Biochemist: A methionine sits on a helix beside a short strand in our target, the eukaryotic large ribosomal subunit protein eL30. What does a nanobody need to fit there?

The target sequence is: MAKKSKKNAGDNINAKLQLVMKSGKYQFGRKSCLKALRTGKGKLVVVSSNCPPIQRSVIEYYAMLSKCGVHDYHGDNNDLGTACGKLFRISCLIITDVGDSDIIKTNE

The starting nanobody is: EVQLLESGGGEVQPGGSLRLSCAASGFTLEHFSMSWYRQAPGKQREWVSTILAAGSTTYAESVKGRFTISRDNAKNTLYLQMSSLRAEDTAVYYCAKLDIVYVGLPASDDDYGYWGQGTLVTVKP

This is the structural model for those sequences.
Amino acid sequence: MAKKSKKNAGDNINAKLQLVMKSGKYQFGRKSCLKALRTGKGKLVVVSSNCPPIQRSVIEYYAMLSKCGVHDYHGDNNDLGTACGKLFRISCLIITDVGDSDIIKTNE
Amino acid sequence: EVQLLESGGGEVQPGGSLRLSCAASGFTLEHFSMSWYRQAPGKQREWVSTILAAGSTTYAESVKGRFTISRDNAKNTLYLQMSSLRAEDTAVYYCAKLDIVYVGLPASDDDYGYWGQGTLVTVKP
Repeated sequence: MAKKSKKNAGDNINAKLQLVMKSGKYQFGRKSCLKALRTGKGKLVVVSSNCPPIQRSVIEYYAMLSKCGVHDYHGDNNDLGTACGKLFRISCLIITDVGDSDIIKTNE
Repeated sequence: EVQLLESGGGEVQPGGSLRLSCAASGFTLEHFSMSWYRQAPGKQREWVSTILAAGSTTYAESVKGRFTISRDNAKNTLYLQMSSLRAEDTAVYYCAKLDIVYVGLPASDDDYGYWGQGTLVTVKP
């Protein structure tokens, strides 16, 4: 019998993404994600379930090096695009400023 | 419903080996980053190892070279192969599917995601 985390707000990830889109700073796509990771600006990278494997591997590697958080989005690039309120598919995005969103946990 | 069930803990002599298993259900393990944490009595739960969704692995410095994280996607099962065990490795070991993975940072029941019940590893003095 598995134990679910007491604070399991992961079911609200789409709402938290919406708030980042409204109040924060972000970039879409491989080139922008890698640039932000290389310069240390990335706070969280979000990757769709169907992100191409080589692209995902490179993004994950740089996120490890830069201590950026990684979220493996449950849905595909259509689902992630819709979650961000966009009319295009998103395979990966990077958040550089969460704005008013509590999408990432702070150490306070 | 996500479930994580650890097994494989037990008592072992210093220098010995154990293989921990975490059977996952309710999701496809291969698509998500998975982690092992451990907690000794009276201590904060500490990060041990992570396998990222694309397959990259990373380890806490204290276990590097002795522990190997792996997965069997056909069995939807995560593994931690432990060797050269020391008394300080004694802890309850947890597998975790956390919503956000920060390599190297401690975690607790307050972090978003799912934890198993844990399996006890005891390395005799």

Structural biologist: Every structure and outcome here is computed, with a prediction rather than an experiment deciding each verdict. Numbering runs sequentially along each chain, not by an antibody scheme. Initially, the binder's CDR1 meets target Asp72 and His74, and CDR2 lies on the helix bearing that methionine, Met64. CDR3 follows the strand around target Val70 and reaches the target's N-terminal segment.

Biochemist: What do binder mutations Ala54Ser in CDR2 and Tyr112Val in CDR3 do together?

Structural biologist: Predicted affinity increases greatly, making this the running best. Ala54 rested against target Arg56 and Ser57, with a backbone hydrogen bond to Glu60; serine offers that carboxylate a hydroxyl. Tyr112 lay against target Lys7 and Ala9, whereas Val112 makes a backbone hydrogen bond to Asn8. The binder also shifts, so its Val103 meets target Met64 in place of Leu52 and Thr58. Neither mutation can take sole credit.

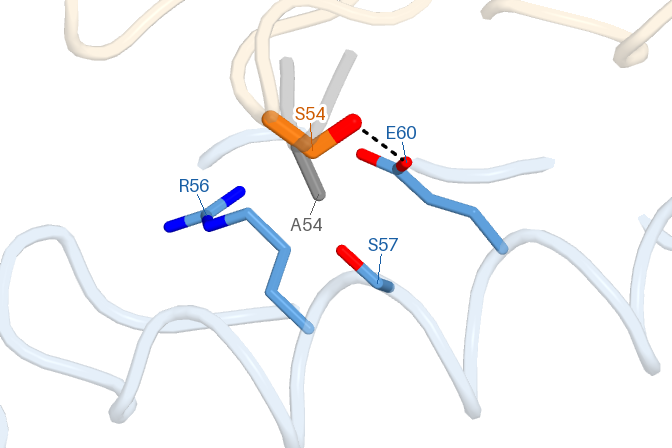
Ala54Ser beside target Arg56, Ser57 and Glu60, with the old side chain gray, the new one orange and target residues blue. The close-ups each come from a single predicted structure, whose polar contacts are dashed; the text goes by what most predictions agree on, which may be fewer bonds.

Biochemist: How does Tyr102Arg in CDR3 fare?

Structural biologist: It is predicted to weaken binding sharply. The tyrosine covers target Cys68 and Gly69, and with arginine the binder has no reliable placement. A flat ring probably suits that surface better than a flexible, charged chain.

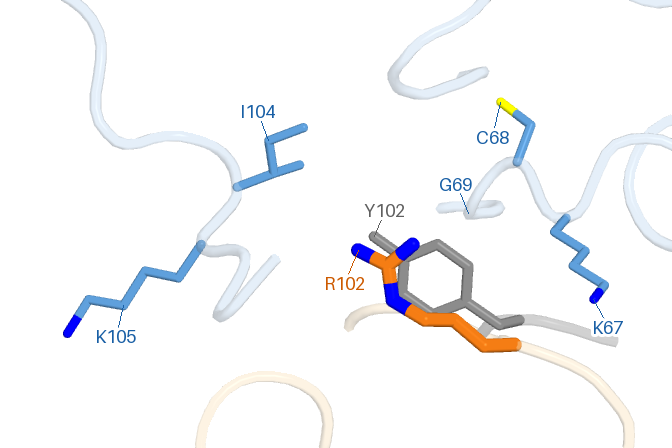
Tyr102Arg near target Lys67, Cys68 and Gly69.

Biochemist: What about Ser33Asn in CDR1 with Ser54Arg?

Structural biologist: The pair is expected to hurt badly. Binder Ser33 hydrogen-bonds to target Asp72, and Ser54 to target Glu60. The variant's position is uncertain; longer side chains may not fit these close contacts, though either mutation could be responsible.

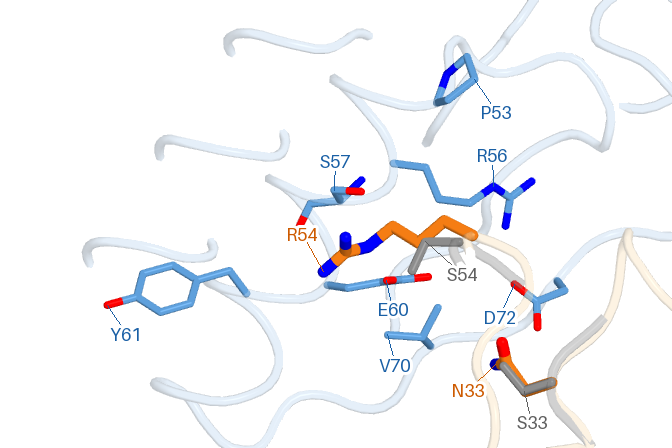
Ser33Asn and Ser54Arg laid onto the earlier pose, near target Arg56, Glu60 and Asp72.

Biochemist: And Val101Ile in CDR3?

Structural biologist: Predicted binding is much reduced. Binder Val101 pairs backbone to backbone with target Val70 and rests against it. Isoleucine adds only a methylene, yet no dependable complex emerges, suggesting little spare room.

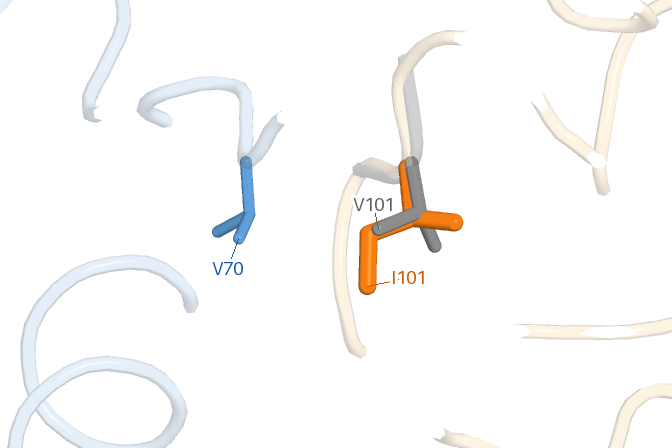
Val101Ile beside target Val70.

Biochemist: What happens with Val103Trp, further along CDR3?

Structural biologist: Predicted affinity decreases steeply. The valine touches target Met64, while tryptophan leaves the docking unresolved. Its large ring may be too bulky beside the helix.

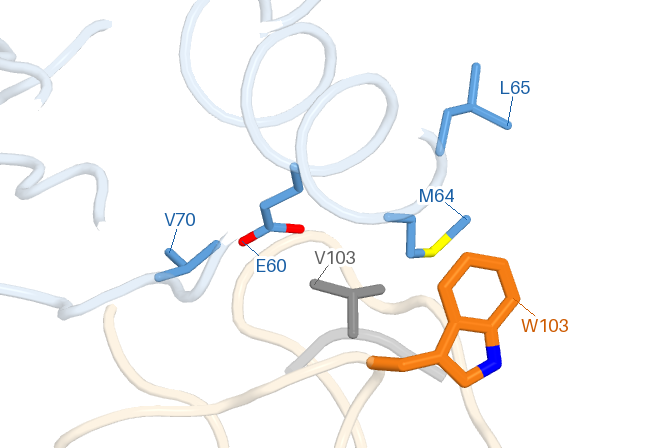
Val103Trp near target Glu60, Met64 and Val70.

Biochemist: And Tyr102Leu combined with Val103Trp?

Structural biologist: That is predicted to be very harmful. Both side chains previously met the target, at Cys68, Gly69 and Met64, and no clear arrangement replaces those contacts. Tryptophan alone already does this, so leucine's effect is unknown.

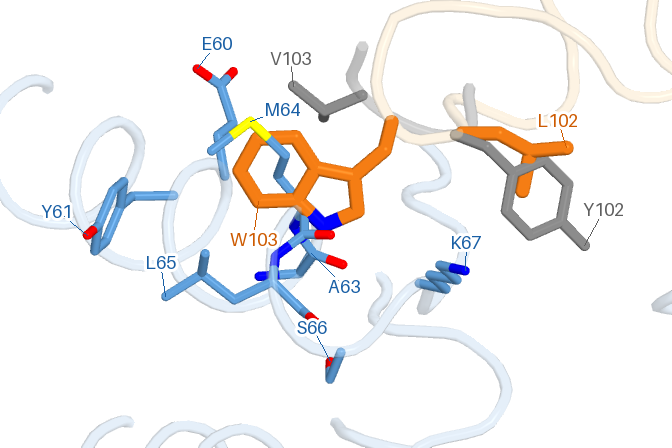
Tyr102Leu and Val103Trp laid onto the earlier pose, near target Met64 and Lys67.

Biochemist: What does Ala53Arg do in CDR2?

Structural biologist: It is predicted to weaken binding considerably. The alanine sits against target Arg56. Arginine gains a salt bridge to target Asp72 and hydrogen bonds to the backbone of Ser48 and Ser49, but brings its positive charge close to Arg56. Meanwhile, binder Ser33 loses its backbone hydrogen bond to Asp72, and binder Val101 its packing against Val70. Repulsion and these losses plausibly outweigh the gains.

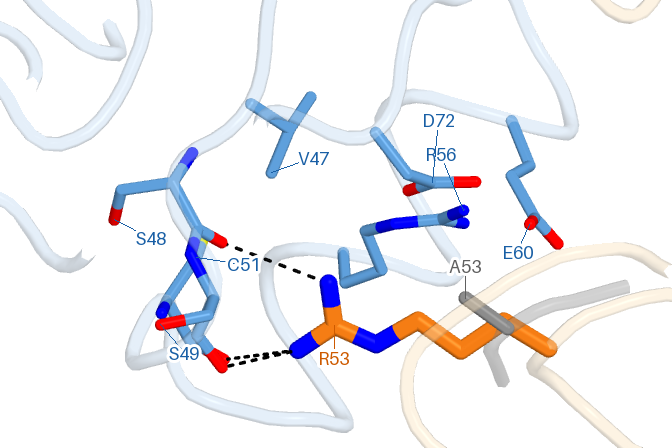
Ala53Arg among target Ser48, Ser49, Arg56 and Asp72.

Biochemist: How about Val103Leu with Val112Ile?

Structural biologist: Predicted binding is greatly reduced. Binder Val103 met target Met64 and Val112 bonded through its backbone to target Asn8, but this variant cannot be placed with confidence. Crowding at 103 would fit the tryptophan result, though neither mutation is isolated.

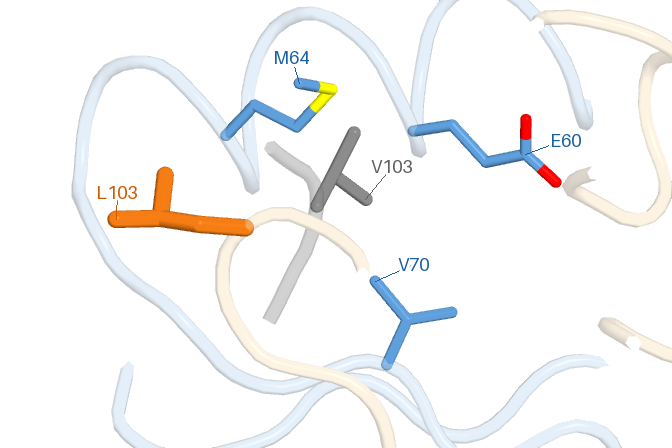
Val103Leu near target Glu60, Met64 and Val70.

Biochemist: And Phe32Asn in CDR1 with Val101Leu?

Structural biologist: Together they are expected to hurt severely. The variant removes a ring lying across target Asp72, Tyr73 and His74 and enlarges the side chain beside target Val70. With no trustworthy pose, the blame cannot be divided.

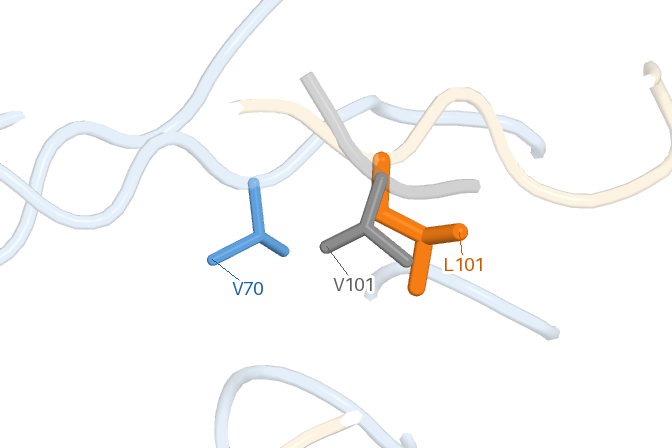
Val101Leu beside target Val70.

Biochemist: What does Val101Leu do alone?

Structural biologist: Predicted affinity decreases sharply. Where valine paired with target Val70, leucine, like isoleucine, gives no settled complex, probably because it is too large. This mutation could explain the previous variant without any effect from Phe32Asn.

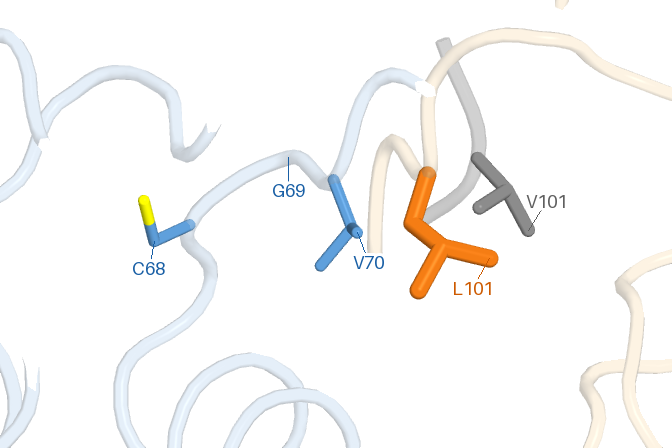
Val101Leu near target Cys68, Gly69 and Val70.

Biochemist: What about Val103Pro?

Structural biologist: It is predicted to strengthen binding and joins the running best. Valine met target Met64; proline also reaches Glu60, Ala63 and Val70. Its compact ring seems to nestle between helix and strand, and may steady the loop by restricting its backbone.

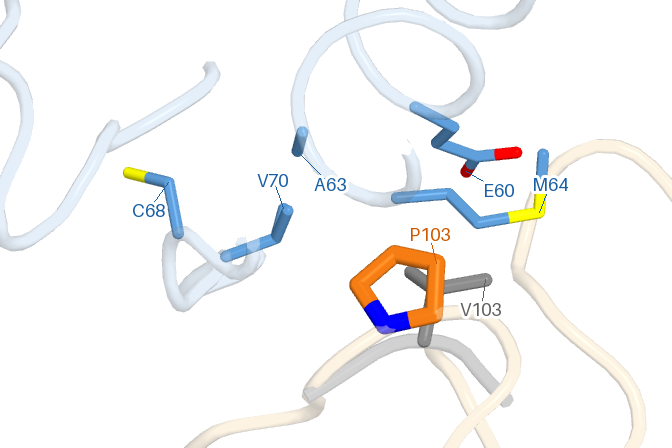
Val103Pro among target Glu60, Ala63, Met64 and Val70.

Biochemist: How do Phe27Leu in CDR1 and Ser54Lys fare?

Structural biologist: They are predicted to be very harmful. Binder Phe27 only grazed target His74, and leucine finds no lasting contact. Lys54 lies against target Tyr61, giving up serine's hydrogen bonds to Glu60. The binder shifts, moving its Phe32 off target Tyr73 and His74 and onto Arg56. An opposite charge near Glu60 does not guarantee a salt bridge.

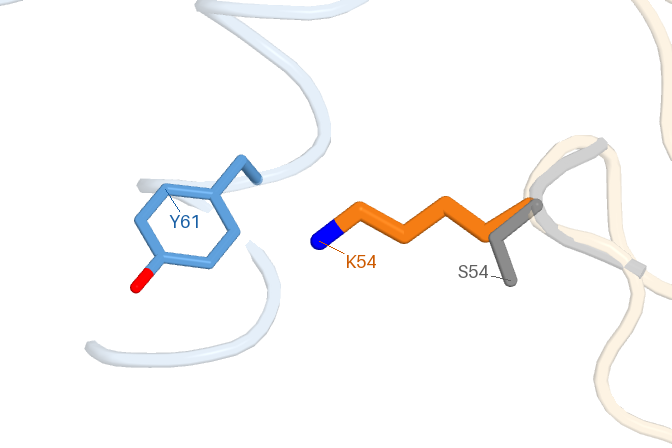
Ser54Lys beside target Tyr61, with the old binder laid onto the new pose.

Biochemist: And His31Asn in CDR1 with Asp99Tyr in CDR3?

Structural biologist: Predicted binding is improved, and both mutations enter the running best. Tyr99 loses aspartate's side-chain hydrogen bond to target His71 but keeps the backbone one. It also lies against target Ile13, His71 and Lys105 and hydrogen-bonds to the backbone of target Ile103, while binder Ile100 regains contact with target Ile104. His31 rested on target Ser49, which Asn31 merely brushes, so tyrosine looks the likelier contributor.

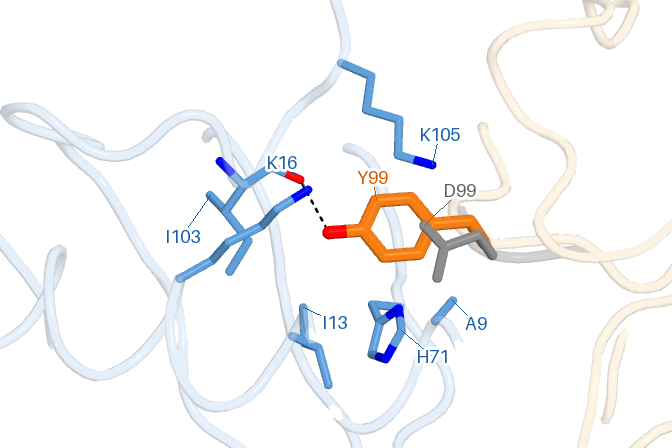
Asp99Tyr among target Ile13, His71, Ile103 and Lys105.

Biochemist: What does Tyr99Asn do?

Structural biologist: It is expected to hurt, so tyrosine stays. Asparagine hydrogen-bonds to target His71 much as aspartate did, but lacks the ring's packing and its reach to target Ile103. That suggests tyrosine offers more than the removal of a negative charge.

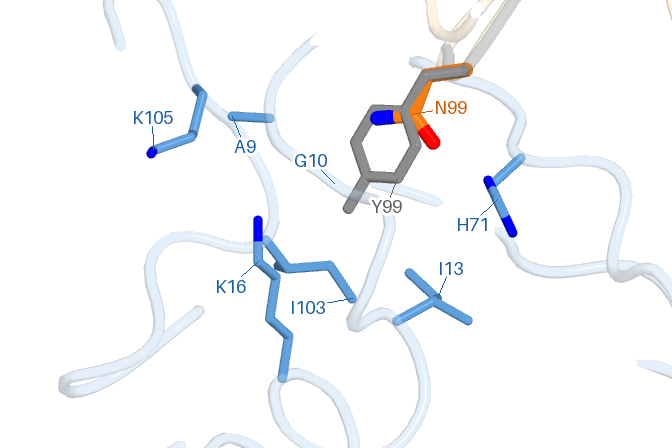
Tyr99Asn among target Ile13, His71, Ile103 and Lys105.

Biochemist: How about Ala53Asn with Gly113Leu in CDR3?

Structural biologist: Predicted affinity decreases greatly. Binder Ala53 sat against target Arg56, while Gly113 skimmed target Ser5 and Lys7. The variant has no convincing placement. Added bulk or the loss of glycine's flexibility could be responsible.

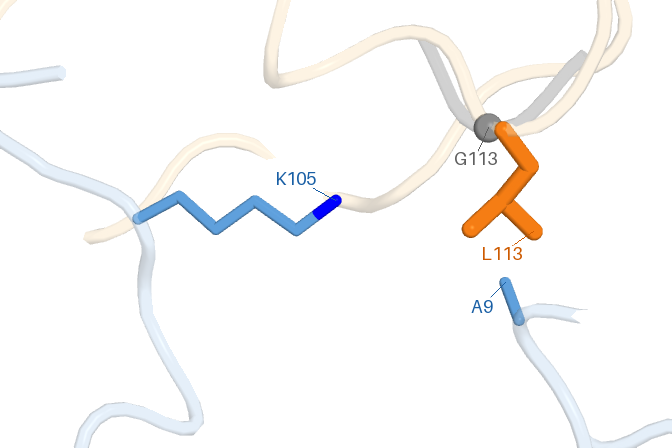
Gly113Leu laid onto the earlier pose, near target Ala9 and Lys105.

Biochemist: And Ser33Tyr with Tyr114Thr in CDR3?

Structural biologist: This variant is predicted to weaken binding severely. Binder Ser33 hydrogen-bonded to target Asp72, and Tyr114 lay along target Ser5, Lys7 and Asn8. The new contacts are uncertain, but one mutation may crowd a polar contact while the other removes packing surface.

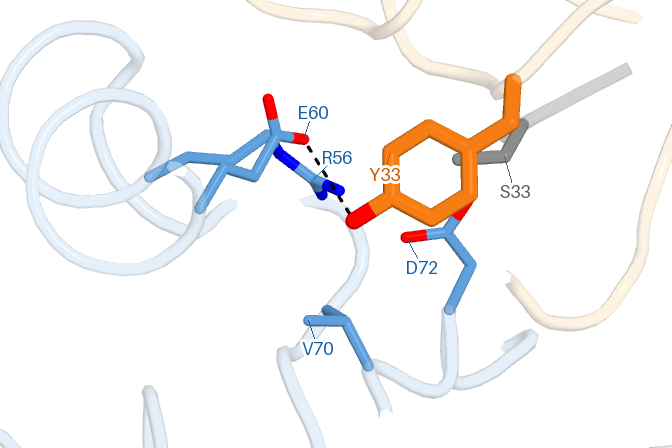
Ser33Tyr near target Arg56, Glu60, Val70 and Asp72.

Biochemist: What happens with Leu105Tyr in CDR3?

Structural biologist: Predicted binding is essentially unchanged, so the running best keeps leucine. Leucine hardly reaches target Lys67, whereas tyrosine rests on both Met64 and Lys67. Binder Tyr102 also meets Lys67, and binder Glu1 gains a salt bridge to target Lys4. The contacts don't explain why no benefit follows.

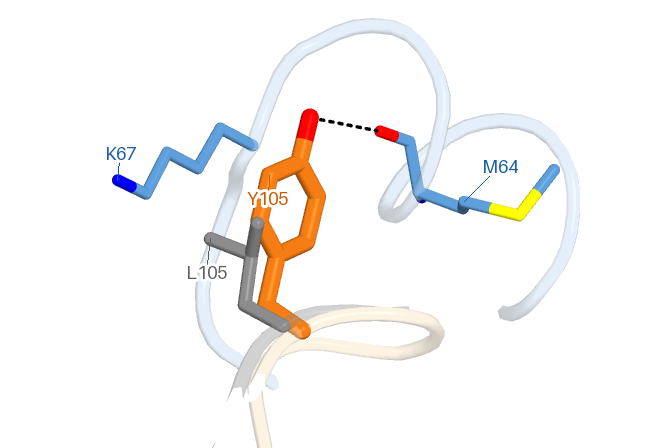
Leu105Tyr beside target Met64 and Lys67.

Biochemist: What about Val101Arg with Gly104Tyr, both in CDR3?

Structural biologist: They are expected to hurt a great deal. Binder Val101 paired with target Val70 and Gly104 lightly touched target Met64; afterwards the docking is unresolved. Arginine probably overfills position 101, though the tyrosine may contribute.

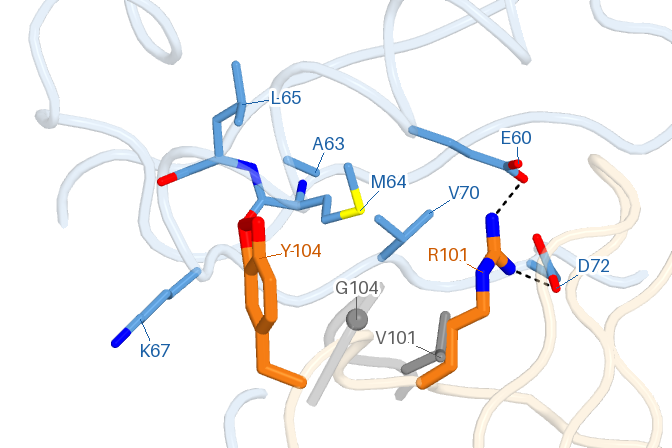
Val101Arg and Gly104Tyr near target Glu60, Met64 and Val70.

Biochemist: And Asn31Ile with Leu52Tyr in CDR2?

Structural biologist: Predicted binding is strongly reduced. Binder Asn31 skirted target Ser49, Arg56 and Asp72, and Leu52 leaned on target Glu60. No reliable complex emerges. Isoleucine may suit those polar neighbours poorly, or tyrosine may crowd the helix.

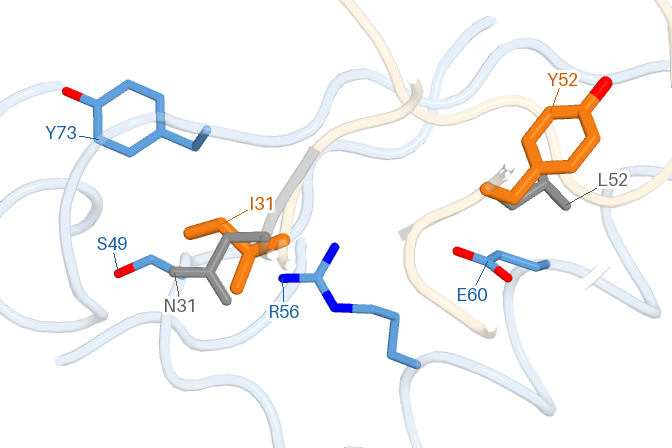
Asn31Ile and Leu52Tyr laid onto the earlier pose, near target Ser49, Arg56 and Glu60.

Biochemist: Which variant ranks highest overall?

Structural biologist: The one carrying His31Asn, Ala54Ser, Asp99Tyr, Val103Pro and Tyr112Val. Its predicted binding is greatly improved over the start, and its interface is modelled with confidence.

Its sequence is: EVQLLESGGGEVQPGGSLRLSCAASGFTLENFSMSWYRQAPGKQREWVSTILASGSTTYAESVKGRFTISRDNAKNTLYLQMSSLRAEDTAVYYCAKLYIVYPGLPASDDDVGYWGQGTLVTVKP

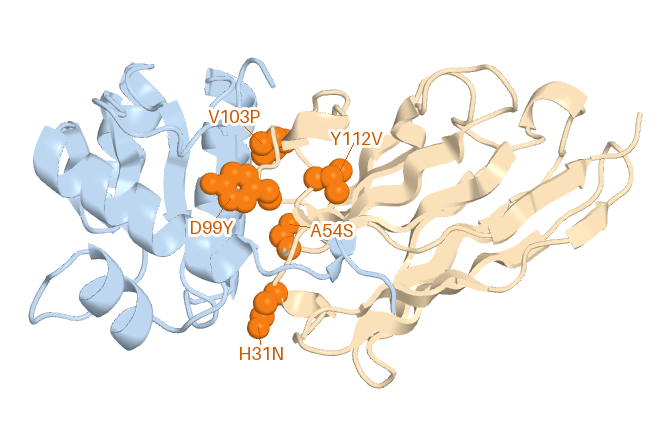
The whole final complex, with the target pale blue, the binder pale orange and side chains that differ from the start as orange spheres.

Biochemist: So what does this target want from a binder?

Structural biologist: The predictions favor a CDR3 fitted closely to the target's strand. That means tyrosine at binder position 99 against target Ile13, His71 and Lys105, valine at 101 pairing with Val70, an aromatic ring at 102 over Cys68 and Gly69, and compact proline at 103 beside Met64. Binder Ile100 adds hydrophobic packing, though no variant probes it.

Around that core, they favor serines at binder positions 33 and 54, hydrogen-bonding to target Asp72 and Glu60, and a small, uncharged residue at 53 beside target Arg56. Binder Phe32 and Tyr114 supply aromatic packing, although they, like the serines, change only alongside other mutations.

They disfavor enlarging binder Val101, even slightly, placing bulk at 103, or putting arginine at 53 or 102; long basic side chains at 54 are also suspect. Extra contacts alone do not ensure higher predicted affinity, particularly when they disturb those already made with target Val70 and Asp72.